# Editing a nanobody against a bacterial Fe2OG dioxygenase domain-containing protein

We start with a nanobody of 112 residues, sitting against a patch of helices and loops on a bacterial Fe2OG dioxygenase domain-containing protein.

Here is the target: MSLSPVRAWFPTQIYCTPLQTRGLDRLNAELATECRQLRDYDDEGRRWSVKNYPGGYTSYASMNTLHTFSSSFGDLERKLTRHVRAYAKILDMDLRGREIRMSDCWVNIMPENTAHSMHLHPNSFISGTYYVATPAGCPGLKFEDPRLASLMAAPPKLSAARDANRLYTTYPAQAGNVILFESWLRHEVAQNRTSEERISISFNYTWS

And here is the starting binder: EVQLVESGGGLVQAGGSLRLSCVASGITASKIYAAWYRQPPGNERDWVATILGDFKRYADSVKGRFTVSRDNAKNTLYLQMNSLEPEDTATYYCWDIRRKIWGQGTLVTVSS

The two are predicted to dock like this:
Amino acid sequence: MSLSPVRAWFPTQIYCTPLQTRGLDRLNAELATECRQLRDYDDEGRRWSVKNYPGGYTSYASMNTLHTFSSSFGDLERKLTRHVRAYAKILDMDLRGREIRMSDCWVNIMPENTAHSMHLHPNSFISGTYYVATPAGCPGLKFEDPRLASLMAAPPKLSAARDANRLYTTYPAQAGNVILFESWLRHEVAQNRTSEERISISFNYTWS
Amino acid sequence: EVQLVESGGGLVQAGGSLRLSCVASGITASKIYAAWYRQPPGNERDWVATILGDFKRYADSVKGRFTVSRDNAKNTLYLQMNSLEPEDTATYYCWDIRRKIWGQGTLVTVSS
């Protein structure tokens, strides 16, 4: 029984858990090797990254079906799909007998001084990131309150505001973890101020 | 227009060898990010091997028996298949990972 006059409605729900309980080190070593080899051979992705991801590398515009690249990426897809099904169930989504499928899968390699600006994924319903290599102090994944554009007349939040009332929240990037969110949720990655590379694999899912 | 055309399939006895070819048009073979897939009768397509420049990866079921390669002069990707087993019977497809283009496939039948 709540005695508060306030009830919370319309939660934004973000899913975060390790991909699996065992074998993450071996999988990540294989994925990291493949991600770096991909960067070395993906001239088109490197050229696109100069303009659109300065200092870093992404295969977003050049090779975005990496779930078809190797057995390691295929294993990753299979495991991620189990998490996406669980997340869709937690969200009470009615798929009407349609299939959940990974539509895009790409790599991001962020050396020192790279960042990824605030964005969302307009052509899918669930998006996420899997962390392959996360040097100590590397940036996490920052999310924005989806109502922000509607708050123009609202006063600012207190500096001591509870987490549930903040306009932004950041999930740490930890190797072996998967983060899932609905694709309409805006997110960014702050500048990598570490001297080592942050490696992540991002993906989108569709239902049809 | 980019097209991939497979050839070299056929009937072979167990223990035999075949070389499949994937001829690319509309793009040079050195710029193809390619995978070989196979679809056994009545089953889904399974990943076989990937070639990206000099980097090569193989499914566990074919390691040591199959080799991928590229001949830039002929604009062709190859899958050399040795020590063939009846379980290797499938339609083999070439897949361009970047352009998301399948070839039409070539049938390999391995008899016991």

All structures and effects here come from computation, not from experiment. Numbering runs sequentially along each chain, without an antibody scheme.

In the binder's CDR1, Y33 meets target Y41, D42 and M63. In CDR2, L52 and F55 together cover target E34, Q37, L38, Y41 and F69. Framework residues Y37 and W47 lie along target T68, S70 and S71, while CDR3 reaches target E44 and the stretch from S62 to F69. This design is our current lead, and we compare each mutant with whichever design leads at the time.

## T50N and R57T

We first pair T50N with R57T in CDR2, and predicted affinity decreases sharply. In the current lead, T50 rests against target F69 and hydrogen-bonds to its backbone, while R57 forms a salt bridge with target E34. The mutant cannot be placed reliably, so we cannot tell which edit does the damage.

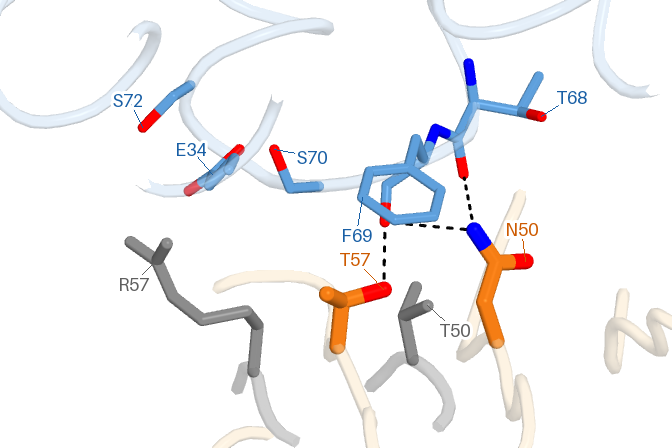
T50N and R57T, with old side chains in gray, new ones in orange, and target E34, T68, F69, S70 and S72 in blue. Dashes in these pictures mark polar contacts in a single prediction; only those that persist from model to model count as bonds in the text.

## D54E and I97P

With D54E in CDR2 and I97P in CDR3, predicted affinity is lower. Binder D54 only grazes target Y41, but I97 lies against target M63 and F69 and makes a backbone hydrogen bond to T65. Proline restricts the backbone and lacks an amide hydrogen, which might disturb that arrangement, though we have no dependable structure to check.

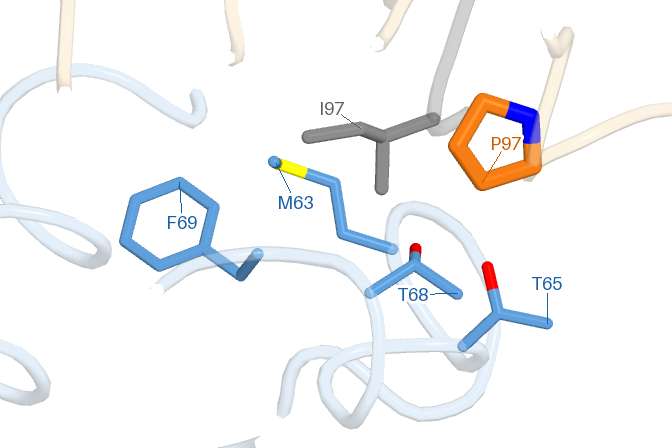
I97P beside target M63, T65, T68 and F69.

## F55L and R57L

Now take F55L and R57L in CDR2: predicted affinity increases greatly. F55 lies against target E34, Q37 and F69, whereas L55 settles on the helix at Q37, L38 and Y41. L57 gives up the arginine's salt bridge to target E34 and just brushes E34, F69 and S70.

Elsewhere, binder Y33 shifts its hydrogen bonding from the backbone of target Y41 to that of D43 and E44, and binder L52 trades target L38 for M63. Leucine may fit the helix better than a broad ring, but neither edit can take the credit alone. Both go into the current lead.

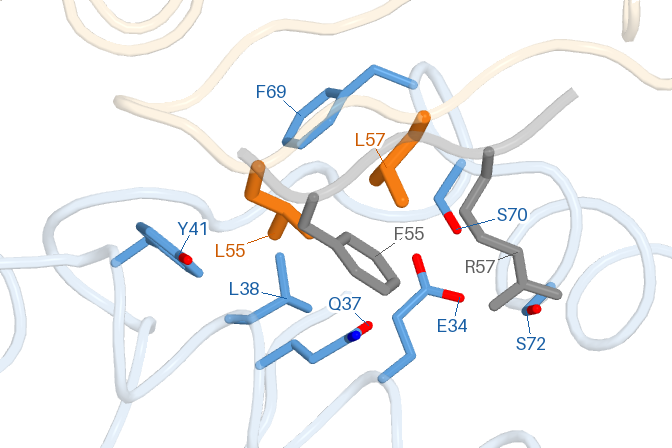
F55L and R57L among target E34, Q37, L38, Y41, F69, S70 and S72.

## L55I and R98T

Combining L55I with the CDR3 edit R98T is expected to reduce affinity greatly. L55 covers target Q37, L38 and Y41, while R98 lies along target S62 and forms a salt bridge with E44. Isoleucine branches closer to the backbone, and threonine is short and uncharged. Either could matter, and the mutant's placement is uncertain.

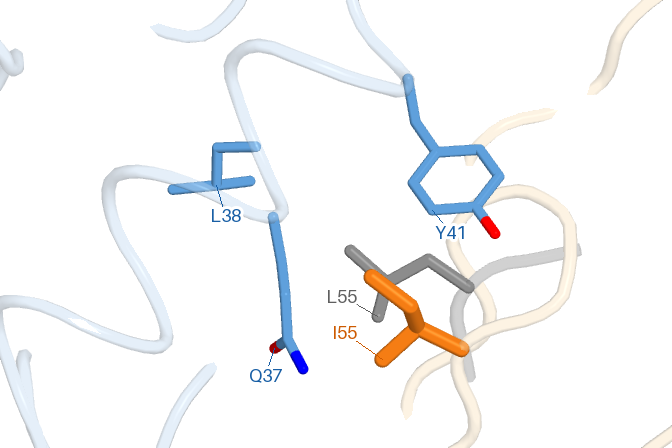
L55I with target Q37, L38 and Y41.

## R98L

For R98L alone, the predicted effect is negative. Leucine still touches target E44 and S62, as arginine does, but it cannot form the salt bridge to E44. Because this is a single edit, we can reasonably infer that the positive charge contributes something beyond packing.

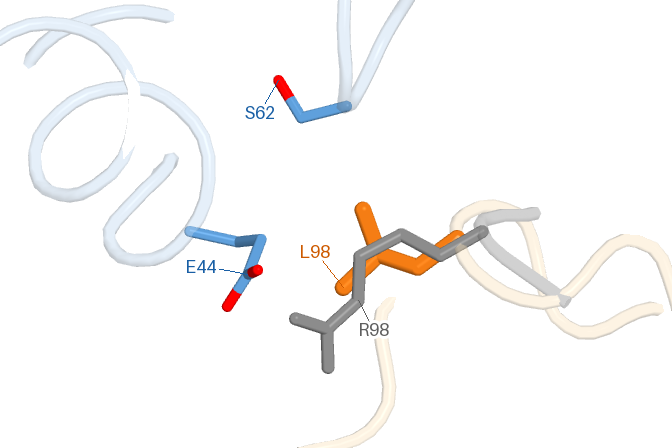
R98L next to target E44 and S62.

## Y58S and R98N

Predicted affinity is much lower with Y58S and R98N. In the current lead, the backbone of CDR2 residue Y58 hydrogen-bonds to target S71, and R98 pairs with target E44. Asparagine removes that charge pairing, while serine could in principle keep a backbone bond. No trustworthy structure emerges, and the two effects remain entangled.

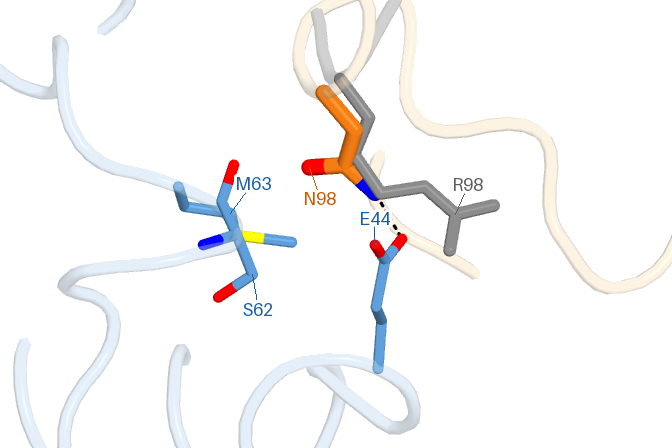
R98N with target E44, S62 and M63.

## T28P and D54E

Together, T28P in CDR1 and D54E in CDR2 are expected to enhance affinity. Position 28 makes no lasting target contact with either side chain. D54 now rests on target Y41, and the longer E54 only skims it, so the contacts do not explain the gain. Proline might stiffen CDR1, but that is conjecture. We carry both edits forward in the current lead.

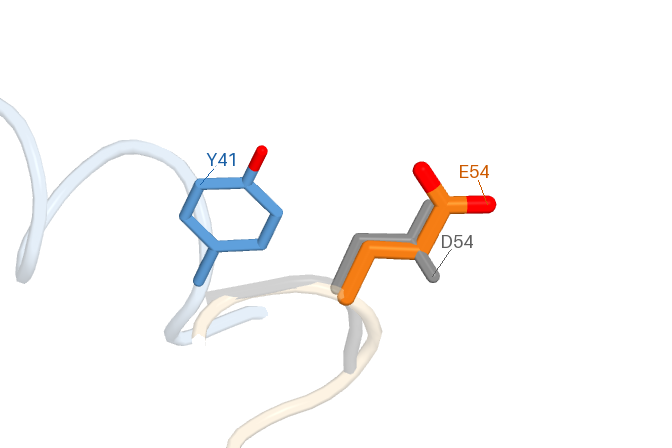
D54E beside target Y41.

## E54S and L55V

When we make E54S and L55V, predicted affinity decreases steeply. S54 packs against target Y41 and hydrogen-bonds to it, where E54 hardly reaches it. V55 keeps leucine's contacts with target Q37 and Y41.

However, binder Y33 loses its hydrogen bonds to target D42 and the E44 backbone and returns to Y41. That rearrangement may outweigh the local gain, so look beyond the edited residue when you judge a new hydrogen bond.

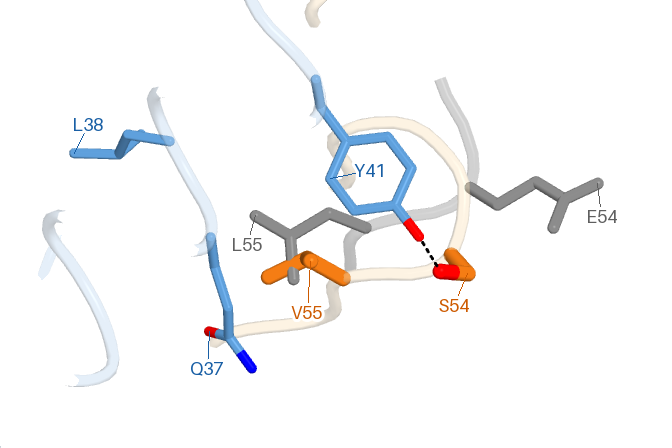
L55V and E54S with target Q37, L38 and Y41.

## L55Q and R98G

The predicted effect of L55Q with R98G is strongly negative. Glutamine puts a polar amide where leucine meets target Q37 and Y41, and glycine removes the side chain that reaches target E44 and S62. Both are plausible costs, although the mutant has no reliable modelled position.

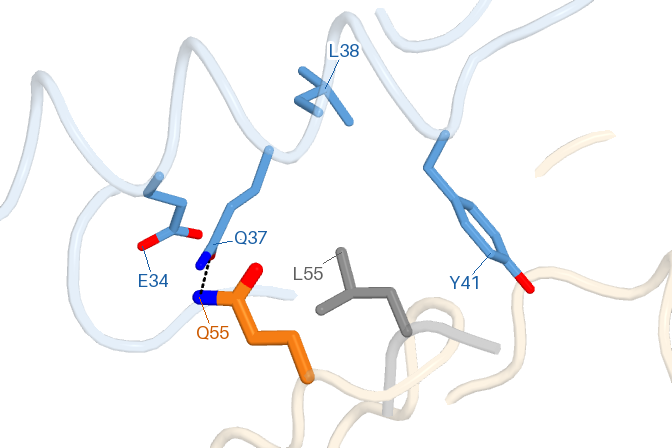
L55Q near target E34, Q37, L38 and Y41.

## L52F and E54F

Next come L52F and E54F, and predicted affinity is far lower. L52 touches target M63, while F52 reaches L38 and Y41 as well. F54 leans on target Y41, which glutamate only grazes. The added contacts do not account for the loss; perhaps the rings crowd CDR2 against the helix.

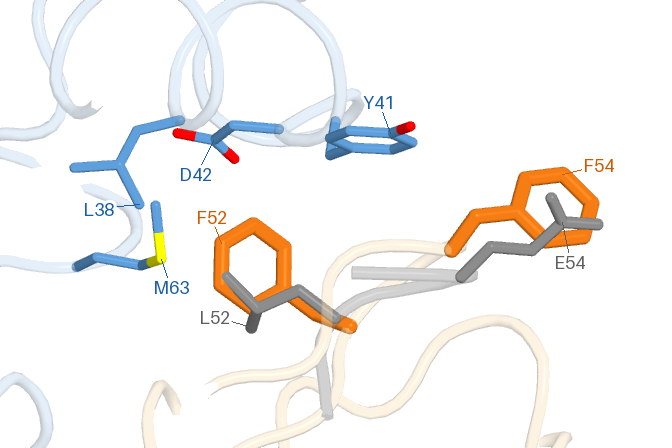
L52F and E54F among target L38, Y41, D42 and M63.

## L57F

On its own, L57F is expected to reduce affinity substantially. Leucine lightly touches target E34, F69 and S70, whereas phenylalanine packs against E34 and S70. Meanwhile, binder Y37 loses a hydrogen bond to target T68, and binder Y33 and I97 lose packing on target E44 and M63, respectively. The larger ring may shift how the whole nanobody sits.

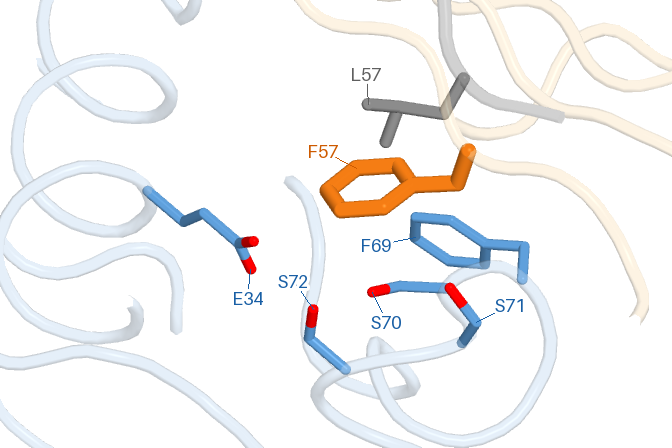
L57F with target E34, F69, S70, S71 and S72.

## L55E

With L55E, predicted affinity decreases greatly. Leucine lies on target Q37 and Y41, and we cannot say with confidence where the mutant sits. A carboxylate is costly to shield from water, and this target helix already carries the acidic E34, so a negative charge probably suits this spot poorly.

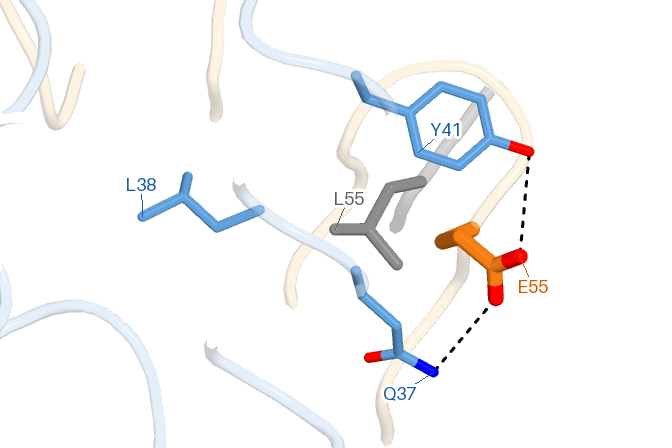
L55E beside target Q37, L38 and Y41.

## I97E

Over in CDR3, I97E has a strongly negative predicted effect. Isoleucine nestles against target M63 and F69, both hydrophobic. The mutant's arrangement is unresolved, but the likely problem is that glutamate brings a charge to a surface that offers it no partner.

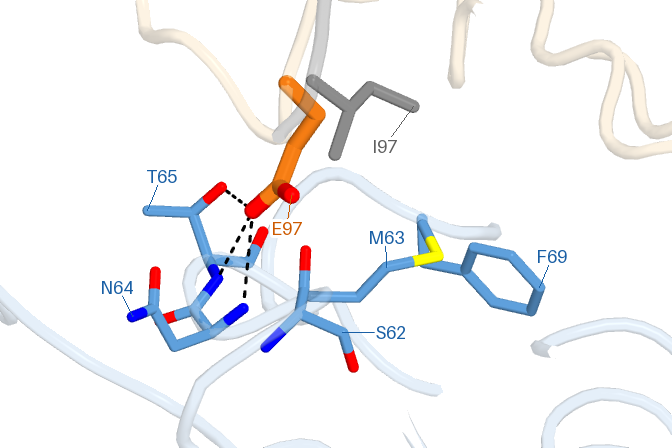
I97E with target S62, M63, N64, T65 and F69.

## L52V

We shorten a CDR2 side chain with L52V, and predicted affinity is higher. Leucine packs against target M63, whereas valine packs against target Y41. A compact hydrophobic residue may let the loop sit more comfortably on the helix, which also fits the loss in the mutant containing L52F. This becomes the current lead.

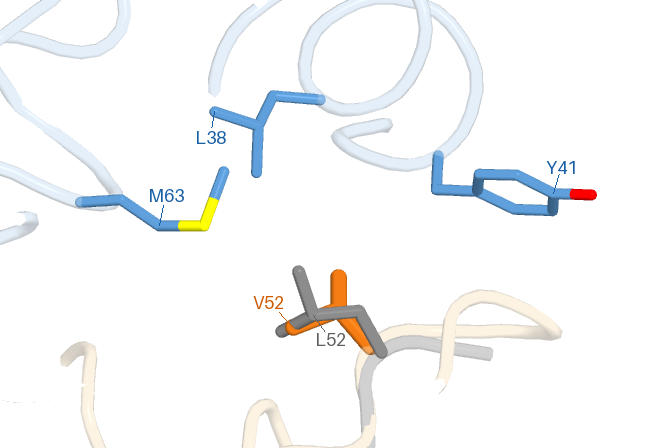
L52V near target L38, Y41 and M63.

## L55I and I97Y

For L55I with I97Y, predicted affinity is much lower. I55 keeps target Q37 and Y41 but exchanges L38 for F69. Y97 keeps target M63, leaves F69, and packs against T68 while hydrogen-bonding to its backbone. The binder's framework gains contacts with target T68 too, but V52 loses target Y41. The binder may be drawn away from the Y41 helix, though we cannot assign that to either edit.

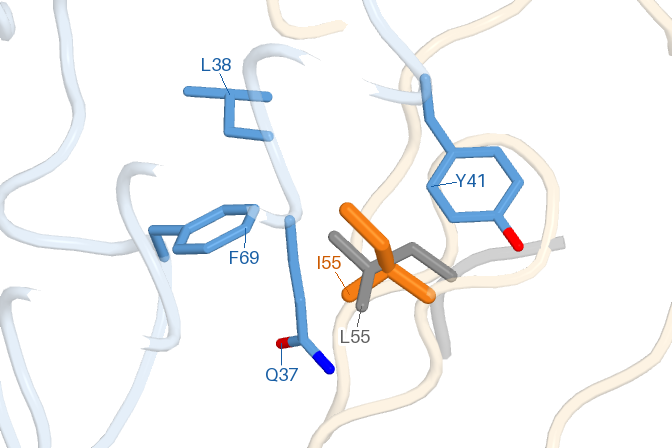
L55I among target Q37, L38, Y41 and F69.

## L55Q

Taken alone, L55Q is expected to reduce affinity sharply. Glutamine stays against target Q37 and Y41 and adds a hydrogen bond to Q37, but loses leucine's contact with L38. Binder W47, T50 and L57 gain contacts with target F69, while Y33 loses its hydrogen bonds to the target backbone at D43 and E44. The gains apparently cannot repay those losses.

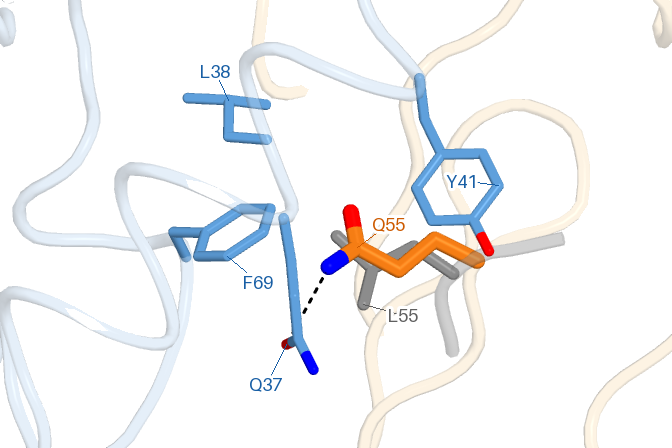
L55Q with target Q37, L38, Y41 and F69.

## T28P, L52V, D54E, F55L and R57L together

The best design overall is the one we reach with L52V, carrying these five edits. Its predicted affinity is far higher than that of the starting design, and its interface is modelled with confidence.

Here is its sequence: EVQLVESGGGLVQAGGSLRLSCVASGIPASKIYAAWYRQPPGNERDWVATIVGELKLYADSVKGRFTVSRDNAKNTLYLQMNSLEPEDTATYYCWDIRRKIWGQGTLVTVSS

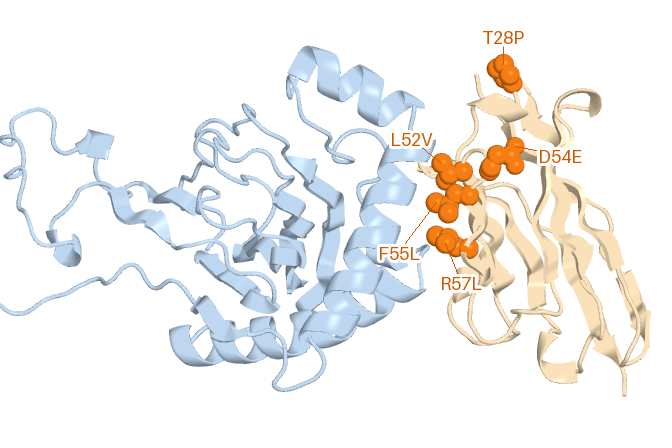
The whole final complex, with the target in pale blue, the binder in pale orange, and side chains that differ from the start as orange spheres.

So what does this target want from a binder? In CDR2, the predictions favor modestly sized aliphatic side chains: V52 on target Y41, L55 across Q37, L38 and Y41, and L57 by S70. Every mutant that replaces L55 has much lower predicted affinity, although only glutamate and glutamine are tested alone. Binder P28 and E54 are favored as a pair, for reasons the contacts leave open.

In CDR3, the predictions favor hydrophobic I97 against target M63 and F69, and positively charged R98 beside target E44. Unchanged residues complete the modelled interface. Binder Y33 hydrogen-bonds to target D42 and the backbone of D43 and E44, and binder W47 covers target T68 through S71. Binder Y37, T50 and K100 hydrogen-bond to target T68, the F69 backbone and N64, respectively.

The predictions argue against polar or acidic residues at binder position 55, an acid at 97, losing the arginine at 98, and phenylalanine at 57 or at 52 and 54 together. They favor side chains that fit while preserving the surrounding interface, even when an alternative offers an extra contact of its own.